Nanobody substitutions at a helix-and-strand surface of ParE

The surface considered here is formed by helices, a strand and nearby loops of the bacterial plasmid stabilization system protein ParE. The binder that covers it is a nanobody (VHH) of 121 residues. All structures and binding outcomes below are computed, not measured.

Target sequence: MPVAQKDMLEIVRYISKTLNNSDAADRLATELIVAAESVLPFPYASPVYTSVRPLKHEYRKQFVQNYIMFYWVDEKKKRVTIARVVYAKSDYKQLLE

Starting nanobody: EVQLVESGGGLVQPGGSLRLSCAASGFTFSTTAMAWYRQAPGKGRELVAFITRGGVTVYADSVKGRFTISRDNAKNTLYLQMNSLRPEDTAVYYCAAADVSTRRYLEFKHWGQGTLVTVSS

Numbering runs sequentially along each chain, without an antibody scheme, and residues belong to the nanobody unless marked as the target's. Each step modifies the working design, the best variant so far, and is compared with it. The starting nanobody cannot be placed reliably on ParE, so its contacts are unknown.

Step 1. A33N replaces a small CDR1 alanine with a larger, polar amide. The predicted result is poorer binding. The variant has no dependable placement either, so contacts cannot explain the loss, and A33 stays.

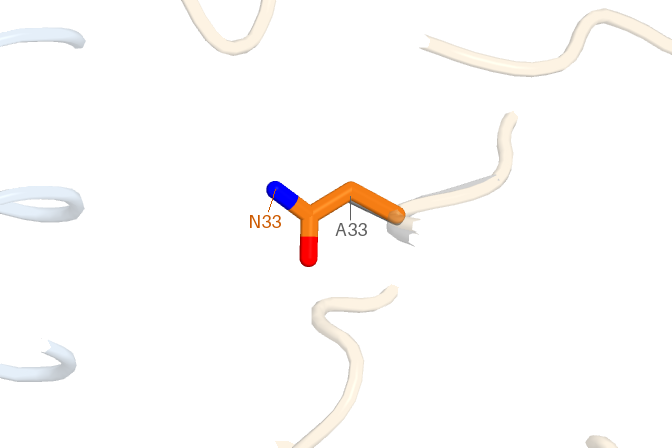
A33N, with the old binder laid onto the new pose, the old side chain gray and the new one orange; target residues, blue in close-ups, are too distant to be drawn. In every panel, a dashed line is a polar contact in that particular model; the description keeps to bonds found in a majority of the models.

Step 2. Y59W enlarges an aromatic ring in CDR2, while V100K puts a positive charge in CDR3. Against the working design, this variant loses on predicted affinity. Its position on ParE is uncertain and the two effects cannot be separated. Neither substitution is kept.

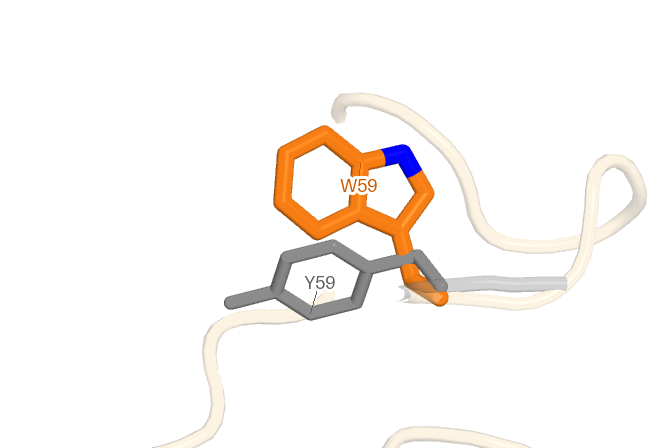
Y59W, with the old binder laid onto the new pose and no target residue near enough to draw.

Step 3. V100K is paired with L106Y, which exchanges an aliphatic CDR3 side chain for a bulkier phenol. The nanobody's modelled hold on the target is weaker, and both are dropped. The lysine shared with step 2 may contribute, but it has not been tested alone and there are no reliable contacts to consult.

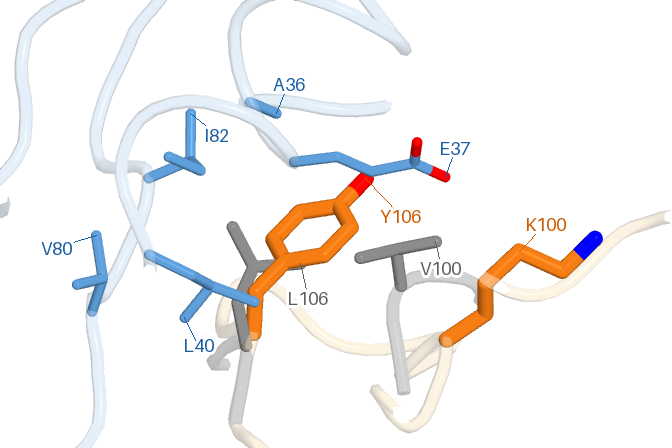
L106Y and V100K with target A36, E37, L40, V80 and I82.

Step 4. F50N in CDR2 and Y105L in CDR3 each remove an aromatic ring. The pair is expected to make the nanobody a less potent binder. Lost packing surface is one possibility, although the complex is too uncertain to show it. Both rings stay.

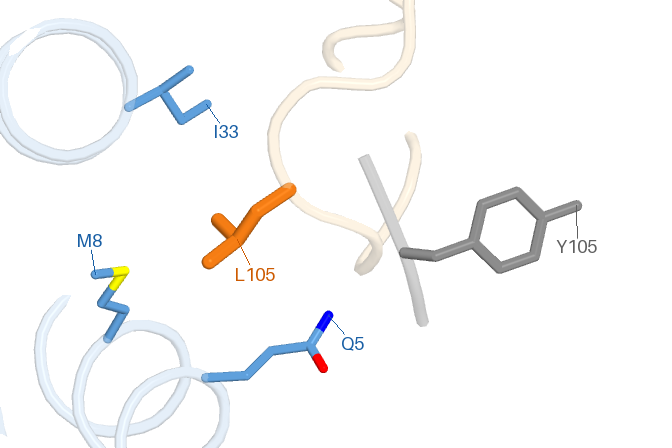
Y105L with target Q5, M8 and I33, the old binder laid onto the new pose.

Step 5. V100T swaps a methyl group for a hydroxyl, and R104L removes a positive charge from CDR3. On this prediction, binding would be about the same. No settled orientation emerges, and the starting sequence remains the working design.

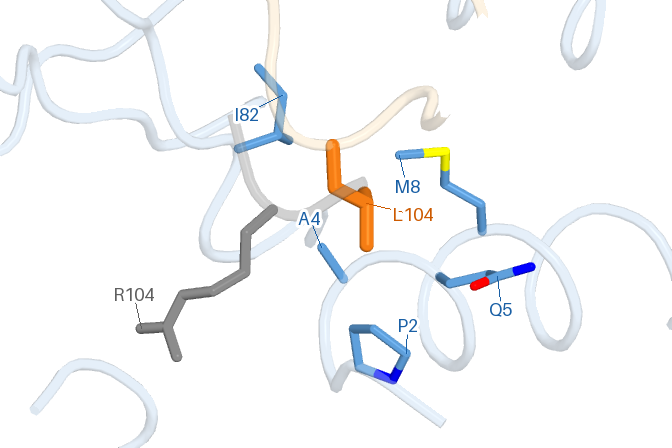
R104L with target P2, A4, Q5, M8 and I82, the old binder laid onto the new pose.

Step 6. R103L replaces the neighboring CDR3 arginine, whose partners are likewise unknown, with leucine. The computed result is greatly improved binding. The nanobody now takes a well-defined position, with L103 against M8 on a target helix. Methionine offers a nonpolar surface that probably suits leucine better than a charged group, which is costly to remove from water. R103L enters the working design.

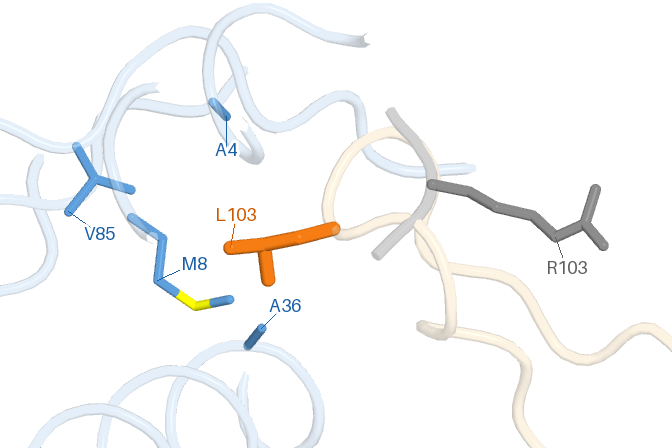
R103L with target A4, M8, A36 and V85, the old binder laid onto the new pose.

Step 7. V100R changes a CDR3 valine resting against target E37, and L103S changes the leucine on target M8. The variant loses heavily on predicted affinity, and its placement becomes unreliable. Serine is plausibly too small and polar to cover M8, while arginine may crowd the interface despite the nearby negative charge. Either could be responsible, and both are discarded.

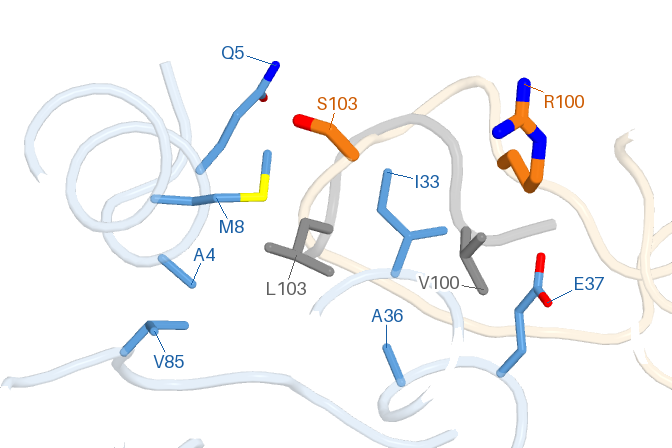
L103S and V100R laid onto the earlier design's pose, with target residues including M8, I33, A36 and E37.

Step 8. L106W enlarges a CDR3 leucine nestled among target A36, V39, L40, V80 and I82, its backbone hydrogen-bonded to that of V80. The modelled hold on ParE is far weaker, with no trustworthy arrangement of the complex. These target residues form a hydrophobic pocket between helix and strand that is probably too tight for an indole ring. L106 is retained.

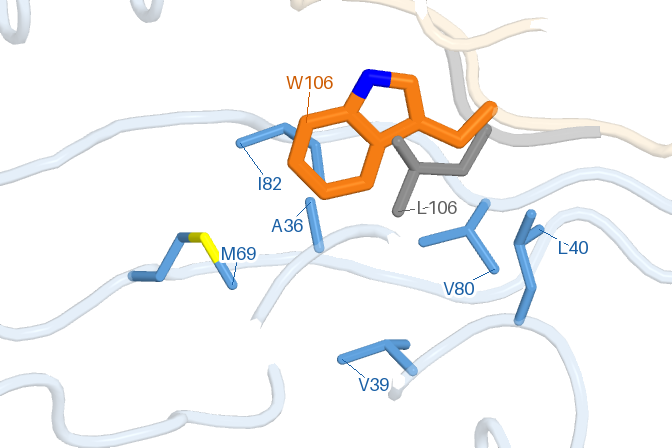
L106W with target A36, V39, L40, M69, V80 and I82.

Step 9. Y105L, now alone, replaces the CDR3 tyrosine lying on R79 and T81 of the target strand. It is predicted to leave the nanobody much less potent at binding. L105 only grazes target R79, V80 and T81, and L106 loses contact with target V39. A broad, flat ring seems to span these strand side chains in a way that leucine cannot. Y105 stays.

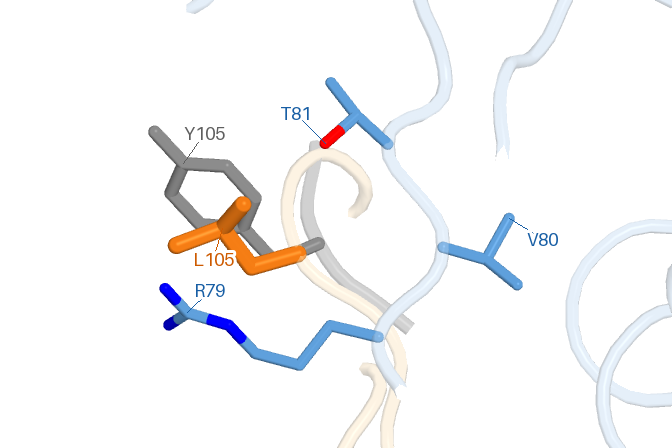
Y105L with target R79, V80 and T81.

Step 10. G54Y adds a side chain at a CDR2 glycine that has no consistent target contact. On this prediction, binding would be stronger. Y54 lies across target T30, I33 and V34. Nearby, T52 meets target E37, while R53 gains packing on target I33 and a backbone hydrogen bond to E37. Covering this helix face apparently supports the whole loop, outweighing a lost contact between L106 and target V39. G54Y is carried forward.

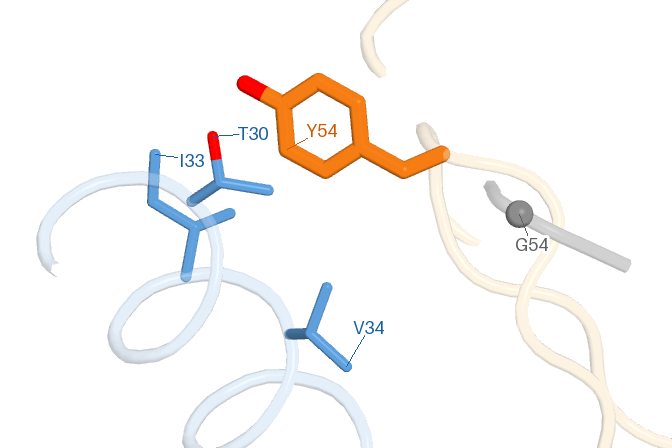
G54Y with target T30, I33 and V34.

Step 11. V58I lengthens a CDR2 valine touching target F42, and F108L shrinks a CDR3 phenylalanine touching target L40. The predicted result is improved binding. I58 reaches target S38 and P41 as well as F42. L108 only brushes target L40, against which F50 now packs. Fuller coverage of the target loop is a plausible reason, though this step alone cannot divide the credit. Both substitutions join the working design.

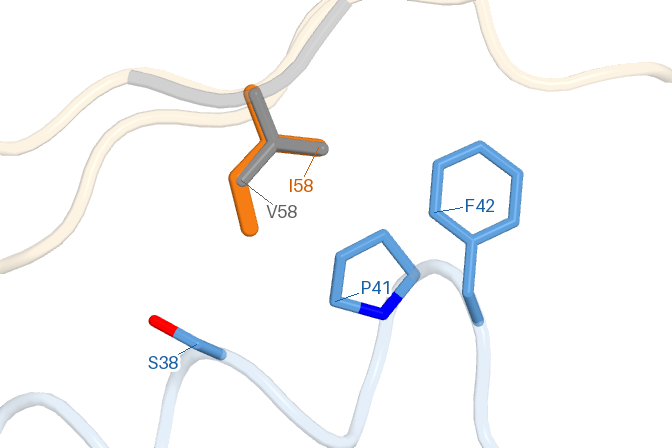
V58I with target S38, P41 and F42.

Step 12. V56Q puts a polar amide where a CDR2 valine meets target V34. L106I moves the branch point of the side chain among target A36, L40, V80 and I82. The variant loses by a wide margin on computed affinity. Q56 scarcely reaches V34, and Y54 parts from target I33, whereas I106 keeps the leucine's partners and backbone hydrogen bond. Loosened helix packing may be the cause, but a poorer pocket fit cannot be excluded. Neither change is kept.

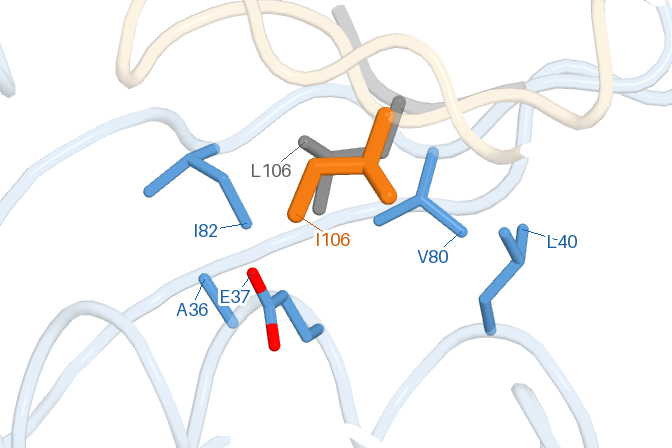
L106I with target A36, E37, L40, V80 and I82.

Step 13. R53W replaces a CDR2 arginine that rests on target I33 and E37 and forms a salt bridge with the latter. Y105N removes the ring from target R79 and T81. The modelled hold is much weaker. W53 preserves the packing and backbone hydrogen bond but lacks the salt bridge, and Y54 loses target I33 and V34. N105 still touches R79 and hydrogen-bonds to T81. Lost charge pairing and lost ring packing may both contribute, and the pair is rejected.

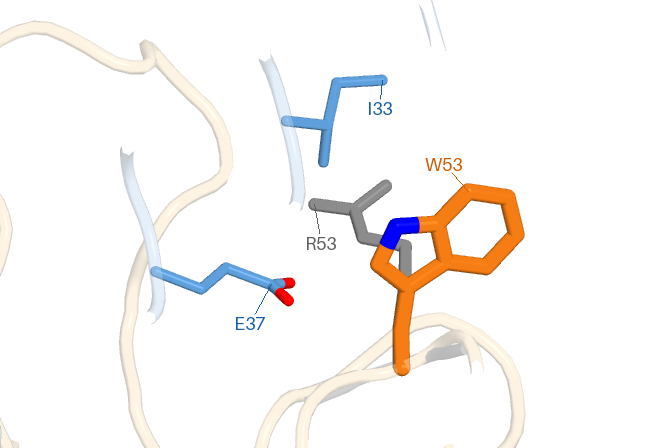
R53W with target I33 and E37.

Step 14. Y54V shortens the CDR2 side chain spanning target T30, I33 and V34. It is expected to make the nanobody a less potent binder. V54 reaches only V34, while T52 shifts from target E37 to V34 and V56 loses that contact. In CDR3, L103 gains target Q5 and Y105 hydrogen-bonds to target R79, but these gains apparently fail to offset the reduced helix coverage. Y54 remains.

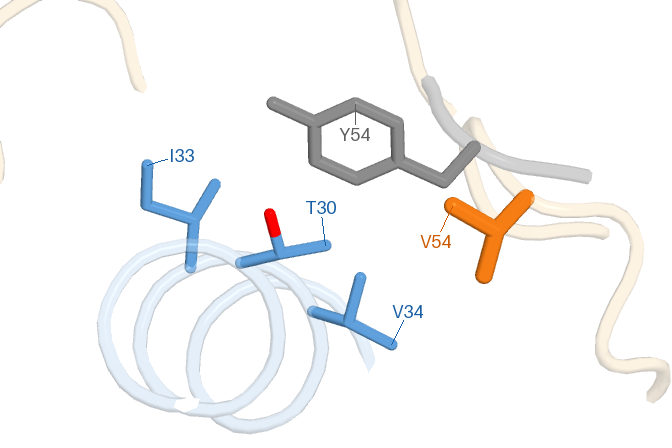
Y54V with target T30, I33 and V34.

Step 15. L108F restores phenylalanine where the CDR3 leucine skims target L40. On this prediction, binding would be essentially unchanged. F108 packs against L40 while F50 gives up that contact, so the two rings seem to stand in for each other. The tie points to V58I as the main source of the gain in step 11. The working design keeps L108.

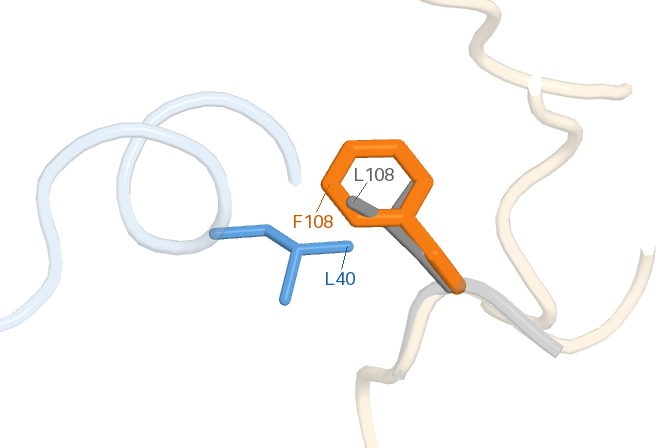
L108F with target L40.

Step 16. R104W replaces a CDR3 arginine that touches target P2 and shares a backbone hydrogen bond with target I82. E107Q neutralizes the glutamate against target R79. The variant roughly ties on predicted affinity. W104 keeps the old contacts, adds packing on target A4, Q5, M8 and I82, and hydrogen-bonds to Q5. Q107 stays on R79 and hydrogen-bonds to the backbone of target K77. The contacts do not explain why this fuller interface brings no gain, and neither substitution is adopted.

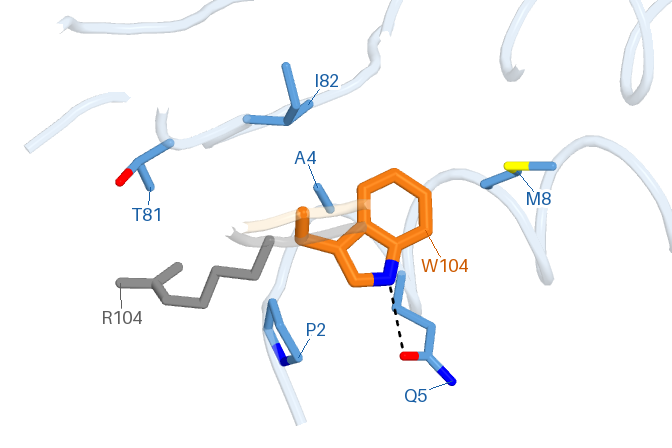
R104W with target P2, A4, Q5, M8, T81 and I82.

Step 17. F50G removes the CDR2 ring lying against target E37, L40 and P41. T102G removes a CDR3 side chain in glancing contact with target P2 and Q5. The computed result is far poorer binding, and the nanobody no longer has a reliable position. A gap at position 50, extra flexibility from the glycines, or both could account for this. The working design stands.

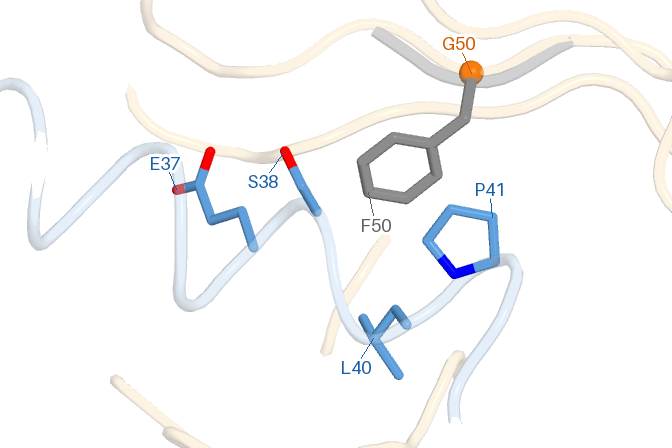
F50G laid onto the earlier design's pose, with target E37, S38, L40 and P41.

Step 18. F50H puts a smaller, polar ring in place of the one on target E37, L40 and P41, while T102P constrains the backbone near target P2 and Q5. The variant falls far behind on predicted affinity. H50 touches P41 and hydrogen-bonds to the E37 backbone but loses L40, and P102 makes no lasting contact. The hydrogen bond may be a poor exchange for nonpolar packing, though proline could also distort CDR3. Both are discarded.

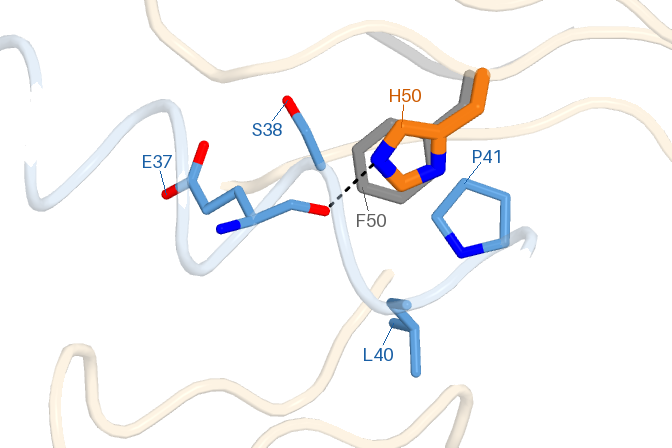
F50H with target E37, S38, L40 and P41.

The best design overall carries G54Y, V58I, R103L and F108L. It has a confidently modelled interface and is predicted to bind far better than the starting nanobody.

Final sequence: EVQLVESGGGLVQPGGSLRLSCAASGFTFSTTAMAWYRQAPGKGRELVAFITRYGVTIYADSVKGRFTISRDNAKNTLYLQMNSLRPEDTAVYYCAAADVSTLRYLELKHWGQGTLVTVSS

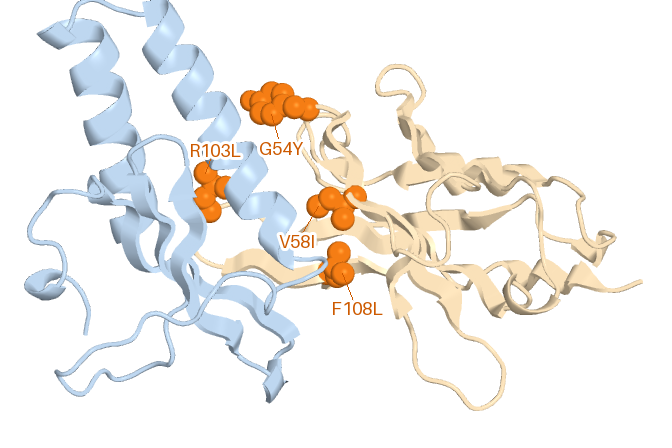
The whole final complex, with ParE pale blue, the nanobody pale orange and side chains that differ from the start as orange spheres.

The predictions favor a CDR3 that pairs with the target strand, through backbone hydrogen bonds from positions 104 and 106 to target I82 and V80. Its preferred side chains are leucine at 103 against target M8, tyrosine at 105 across target R79 and T81, and leucine at 106 in the hydrophobic pocket. Positions 104, 107 and 108 appear more tolerant.

In CDR2, they favor a broad aromatic side chain at 54 over target T30, I33 and V34, and isoleucine at 58 against target P41 and F42, which framework L47 also touches. Nonpolar F50 and V56, and the salt bridge from R53 to target E37, seem worth preserving, although that evidence comes only from paired substitutions.

The clearest choices to avoid are arginine at 103, tryptophan at 106, and a smaller aliphatic side chain in place of the ring at 54 or 105.